Scientist: The target is an outer membrane lipoprotein-sorting protein from Flavobacteriales: MRTILFLLILSSANFFAQNLLNPKNSGINPKLIKNETSEAVWYAEKADTKIEIGTIITEIKKLNQSDLLIRTTVKMKQAPDAKWTDSTLVKISDFEPIYHSSYNVNRDMVLRSGKDKVTGYYLDKKSQKKEIIEIPATNYFDSSSYAMLIRYLPLKENYTAEISIFDYNPKSEKKGIMKAYILDTQKAEYNGKPVWMVKTNDDISNRSATTTYYIDTITRKIEKQDMDMAGRRMSLETIR

The starting binder is a nanobody, numbered sequentially along its chain: EVQLVESGGGLVQAGGSLRLSCVASGITISNDYLAWYRQPPGNERDWVATIFEDLDLYADSVKGRFTVSRDNAKNTLYLQMNSLEPEDTATYYCWDVMDIIWGQGTLVTVSS

Colleague: All the structures and binding effects here come from computation, not measurement.

Scientist: Tell me what E53D with D54T does to affinity for the target.

Colleague: Leaves predicted affinity about unchanged, so neither is kept. In CDR2, D54 forms a salt bridge with target R107 and hydrogen bonds with target N104 and N106. Threonine keeps the N104 bond and rests against R107, while binder D56 gains a backbone bond to N106, which may offset the losses. Binder position 53 makes no stable contact either way.

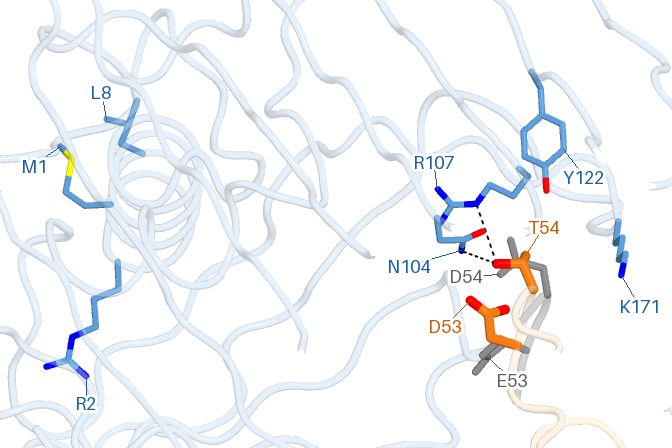
D54T and E53D with target N104, R107 and Y122, showing old side chains in gray, new ones in orange and target residues in blue. Here and below, any dashes link polar atoms that lie close in one sampled model; some don't hold up in repeat predictions, and the text doesn't count them.

Scientist: Does the variant with N31H and M98Q bind more tightly than the working design?

Colleague: No; predicted binding is weaker, and both are dropped. Position 31 in CDR1 has no lasting contact before or after. M98 in CDR3 lies against target R232 and M234, whereas the more polar glutamine reaches only M234. That lost packing is the likelier cause, though the pair doesn't isolate it.

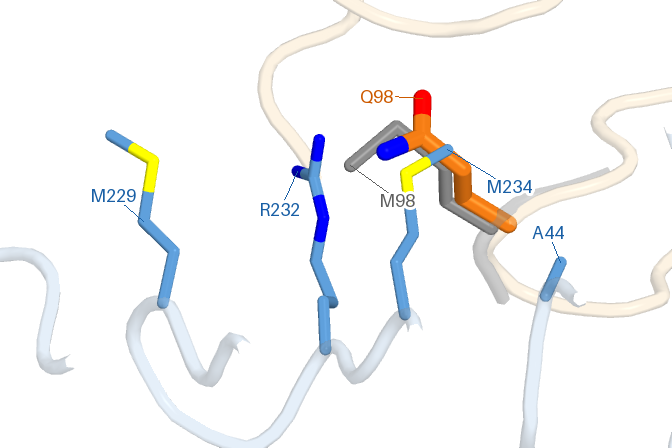
M98Q beside target A44, M229, R232 and M234.

Scientist: Do Y33K and F52P confer improved recognition of the target?

Colleague: No, predicted recognition worsens greatly, so we keep neither. Y33 in CDR1 covers target I53 and M76, and F52 in CDR2 meets target W42 and M234. The variant cannot be placed reliably, so its contacts are unknown. Exchanging aromatic rings for a charge and a backbone-constraining proline plausibly spoils this hydrophobic fit.

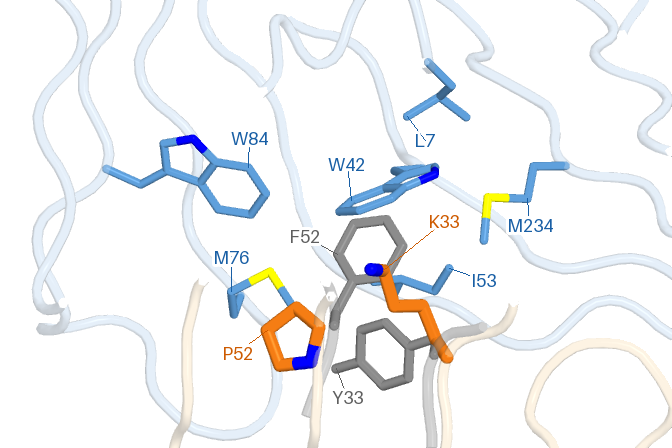
Y33K and F52P laid onto the earlier design's pose, near target W42, I53, M76 and M234.

Scientist: Pick the word for the D99Q variant's binding: stronger or weaker?

Colleague: Stronger, by prediction, and it becomes the working design. D99 in CDR3 lies against target R232 and forms a salt bridge with it. Glutamine gives that up, but keeps the backbone hydrogen bond to target K46 and adds another bond to that lysine. Binder D32, already paired with R232, now packs against it too. The arginine may be served well enough by D32, leaving position 99 more useful at K46.

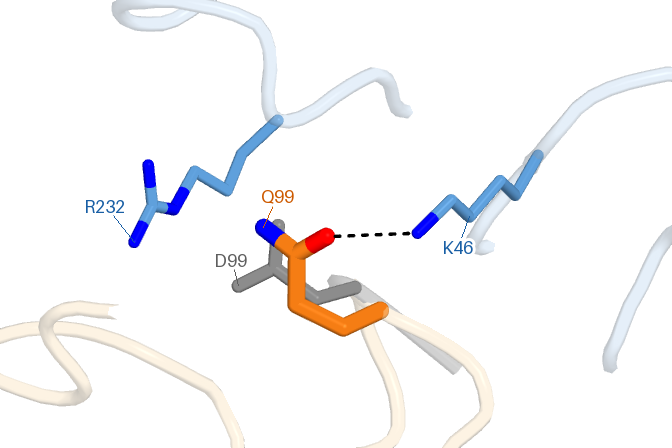
D99Q with target K46 and R232.

Scientist: Is this binder improved by E53I and V97I?

Colleague: It appears so; computed binding improves, and both are carried forward. In CDR2, the new isoleucine grazes target W84, where glutamate had no stable contact. In CDR3, position 97 sits against target I51 before and after. Added nonpolar surface may help, but the contacts change too little to explain the gain or credit either replacement.

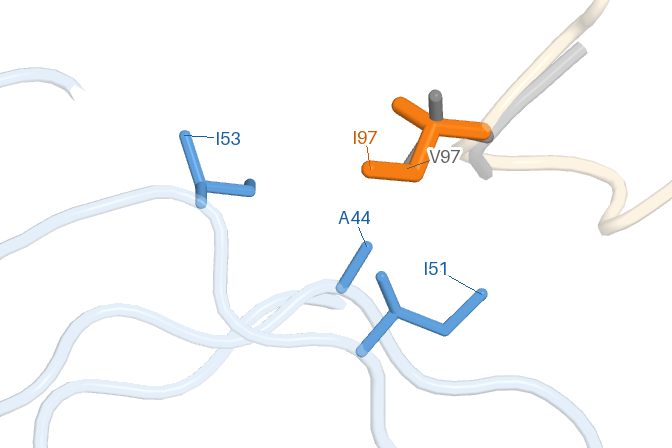
V97I beside target A44, I51 and I53.

Scientist: Say we put D32R and D54N into the binder. Gain, loss, or no real change in binding?

Colleague: A large predicted loss, so the working design stands. D32 in CDR1 pairs with target R232, and D54 in CDR2 with target R107. No dependable pose emerges for the variant. Both negative charges disappear, and arginine at 32 could repel R232, but we can't divide the blame.

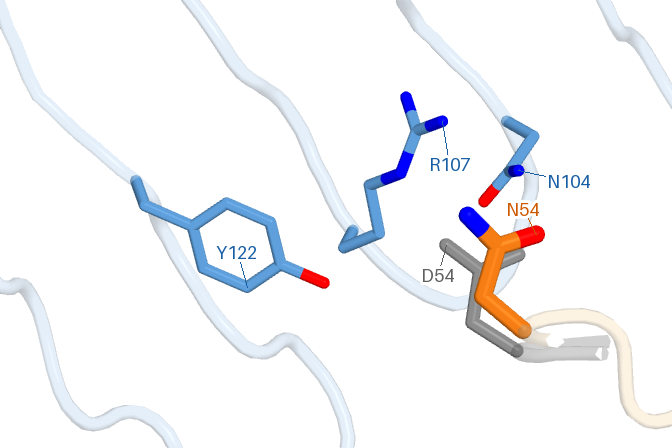
D54N with target N104, R107 and Y122.

Scientist: Tell me what T28L with D32T does to affinity.

Colleague: Lowers it in the prediction, and neither stays. Both CDR1 residues hold target R232, T28 through a backbone hydrogen bond and D32 through packing and its salt bridge. Their replacements only brush the arginine, suggesting that the loop loses its grip there.

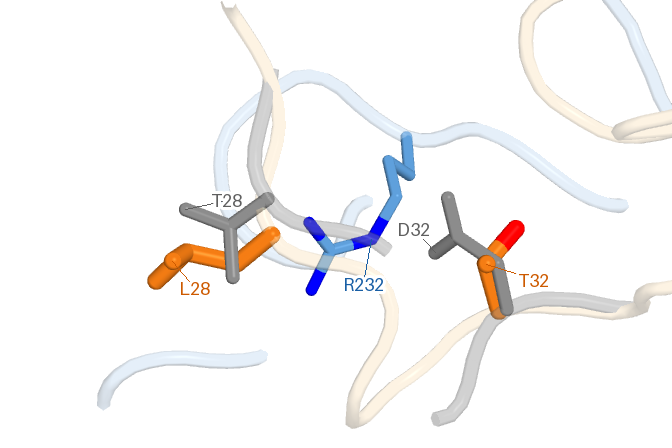
D32T and T28L around target R232.

Scientist: Does the variant with D32P and L57F bind more tightly than the working design?

Colleague: No; modelled binding is far weaker, so it is set aside. Proline in CDR1 loses the salt bridge and scarcely reaches target R232. Phenylalanine in CDR2 meets target M76 and A79, as leucine does. Binder Y37 and T50 gain hydrogen bonds to target Q78, while binder D54 loses its bond to target N104. The missing charge, a stiffer loop or the bulkier ring could each contribute.

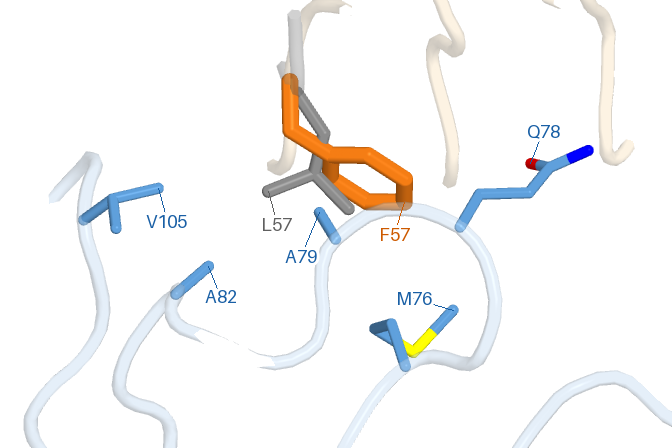
L57F near target M76, Q78 and A79.

Scientist: Does D32T alone confer improved recognition?

Colleague: No, recognition is predicted to worsen, and D32 stays. Threonine still lies against target R232 and hydrogen-bonds to it, and binder M98 picks up target M229, but the salt bridge is gone. With the replacement isolated, we can infer that a neutral hydrogen bond is a poor substitute for this CDR1 charge. That fits arginine and proline here too.

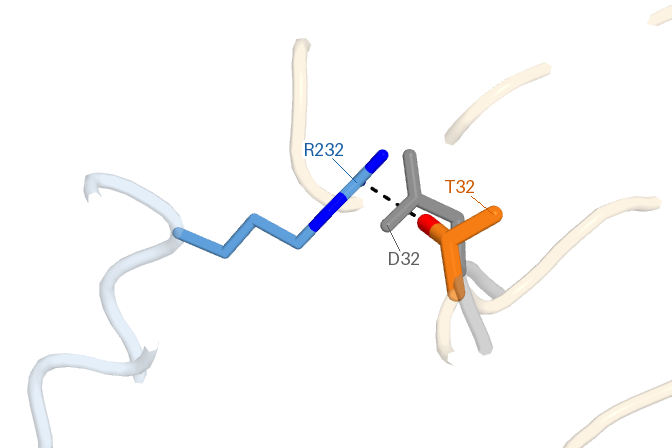
D32T beside target R232.

Scientist: Pick the word for the M98F variant's binding: stronger or weaker?

Colleague: Much stronger, as computed, and F98 joins the working design. This CDR3 residue keeps methionine's contacts with target R232 and M234 and adds target A44, which binder I97 now touches as well. A broad, rigid ring probably fills this patch better than a flexible chain. Polar glutamine covering less of it fits that reading.

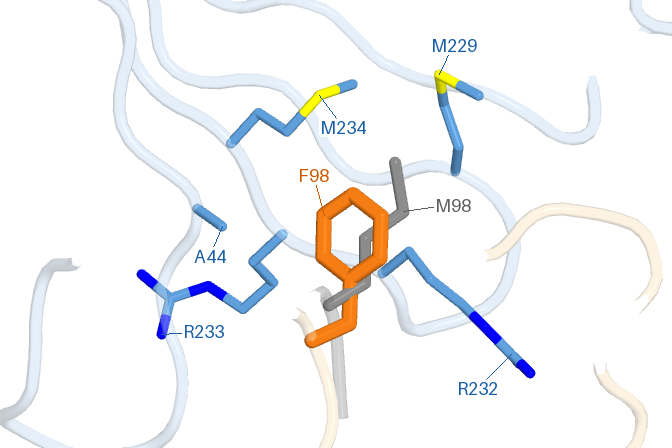
M98F among target A44, M229, R232 and M234.

Scientist: Is this binder improved by L57M?

Colleague: It appears not; predicted binding worsens, so leucine stays. Both side chains reach from CDR2 to target M76 and A79, so the contacts don't explain the difference. Leucine's compact, branched shape may simply fit better.

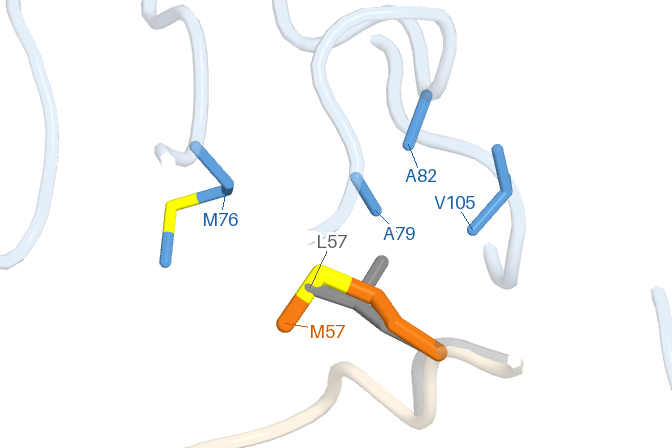
L57M near target M76, A79, A82 and V105.

Scientist: Say we put I100E into the binder. Gain, loss, or no real change?

Colleague: A large loss in expected binding, and it is discarded. I100 in CDR3 nestles against target K46, T49 and I51. Glutamate still touches K46 and I51 and hydrogen-bonds to T49, but forms no salt bridge with the lysine, and binder Q99 loses a hydrogen bond to K46. Partly burying an unpaired charge probably costs more than the new bond returns.

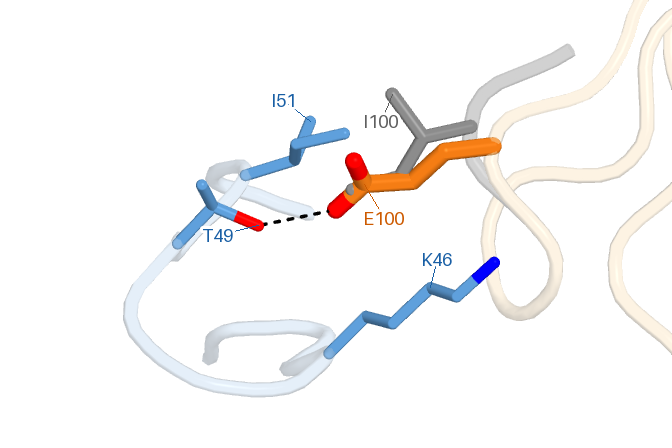
I100E with target K46, T49 and I51.

Scientist: Tell me what I53F in the binder does to affinity.

Colleague: Leaves it about the same in the prediction, so isoleucine remains. This CDR2 position trades a glancing touch on target W84 for packing against target M229, and the larger ring seems to bring no net benefit.

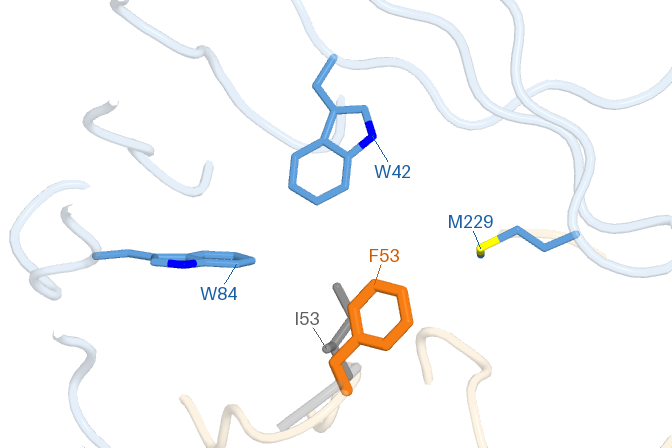
I53F near target W42, W84 and M229.

Scientist: Does the L55Q variant bind more tightly than the working design?

Colleague: No, computed binding is essentially unchanged, and we keep L55. Glutamine preserves this CDR2 residue's contacts with target W84 and N104 and adds target V105. That surface mixes polar and nonpolar groups, which may be why it accepts either side chain.

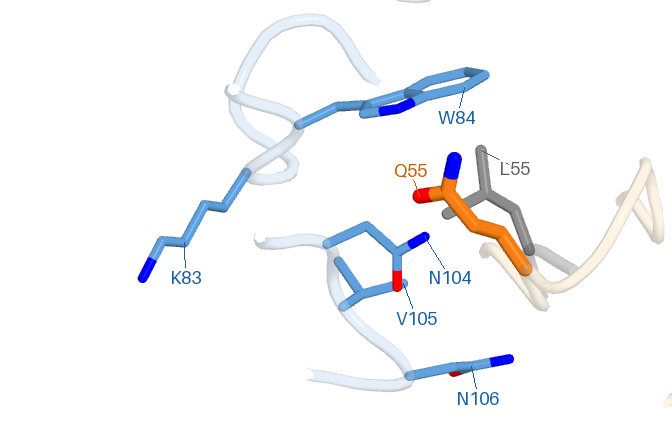
L55Q beside target W84, N104 and V105.

Scientist: Does I97F confer improved recognition of the target?

Colleague: No, modelled recognition worsens sharply, so I97 stays. Isoleucine in CDR3 fits against target A44 and I51. Phenylalanine keeps I51 but leaves A44 for target Q78, while binder D56 gains a backbone hydrogen bond to target N106. The ring may be too large for a space that accommodates valine or isoleucine.

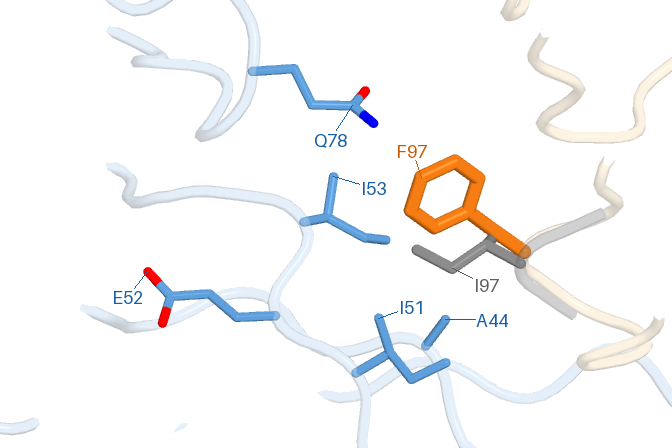
I97F among target A44, I51, I53 and Q78.

Scientist: Which design comes out best overall?

Colleague: The one carrying E53I, V97I, M98F and D99Q, which has a confidently modelled interface and is predicted to bind far better than the start: EVQLVESGGGLVQAGGSLRLSCVASGITISNDYLAWYRQPPGNERDWVATIFIDLDLYADSVKGRFTVSRDNAKNTLYLQMNSLEPEDTATYYCWDIFQIIWGQGTLVTVSS

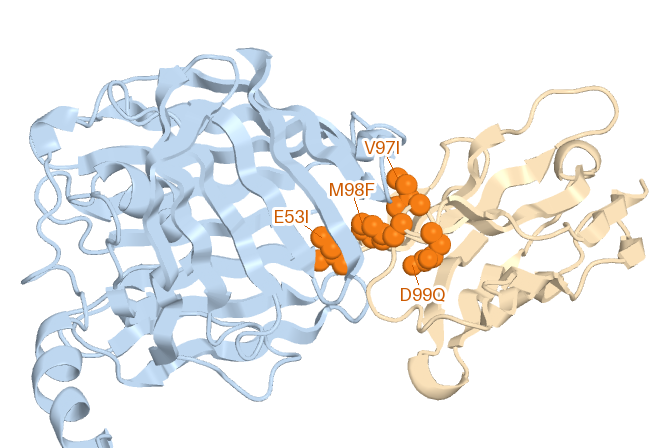
The whole final complex, with the target pale blue, the binder pale orange and side chains that differ from the start as orange spheres.

Scientist: So what does this target want from a binder?

Colleague: The predictions favor a closely fitted, largely hydrophobic CDR3 on the target's strands. That means an aromatic ring at 98 against target A44, R232 and M234, branched aliphatic residues at 97 and 100 around target I51, and glutamine at 99 bonding to target K46. In CDR1, they favor aspartate at 32 for target R232.

The best design also rests binder F52 on target W42 and binder L57 on target M76 and A79. Binder W47 and W95 add packing, and binder D56 pairs with target K126, though no step tests those three. Binder positions 53 and 55 look tolerant, and threonine at 54 appears able to stand in for aspartate, at least alongside E53D.

The predictions argue against removing the charge at 32, adding an acid at 100, or placing a ring at 97 or methionine at 57. They also disfavor exchanging the aromatics at 33 and 52 together for lysine and proline.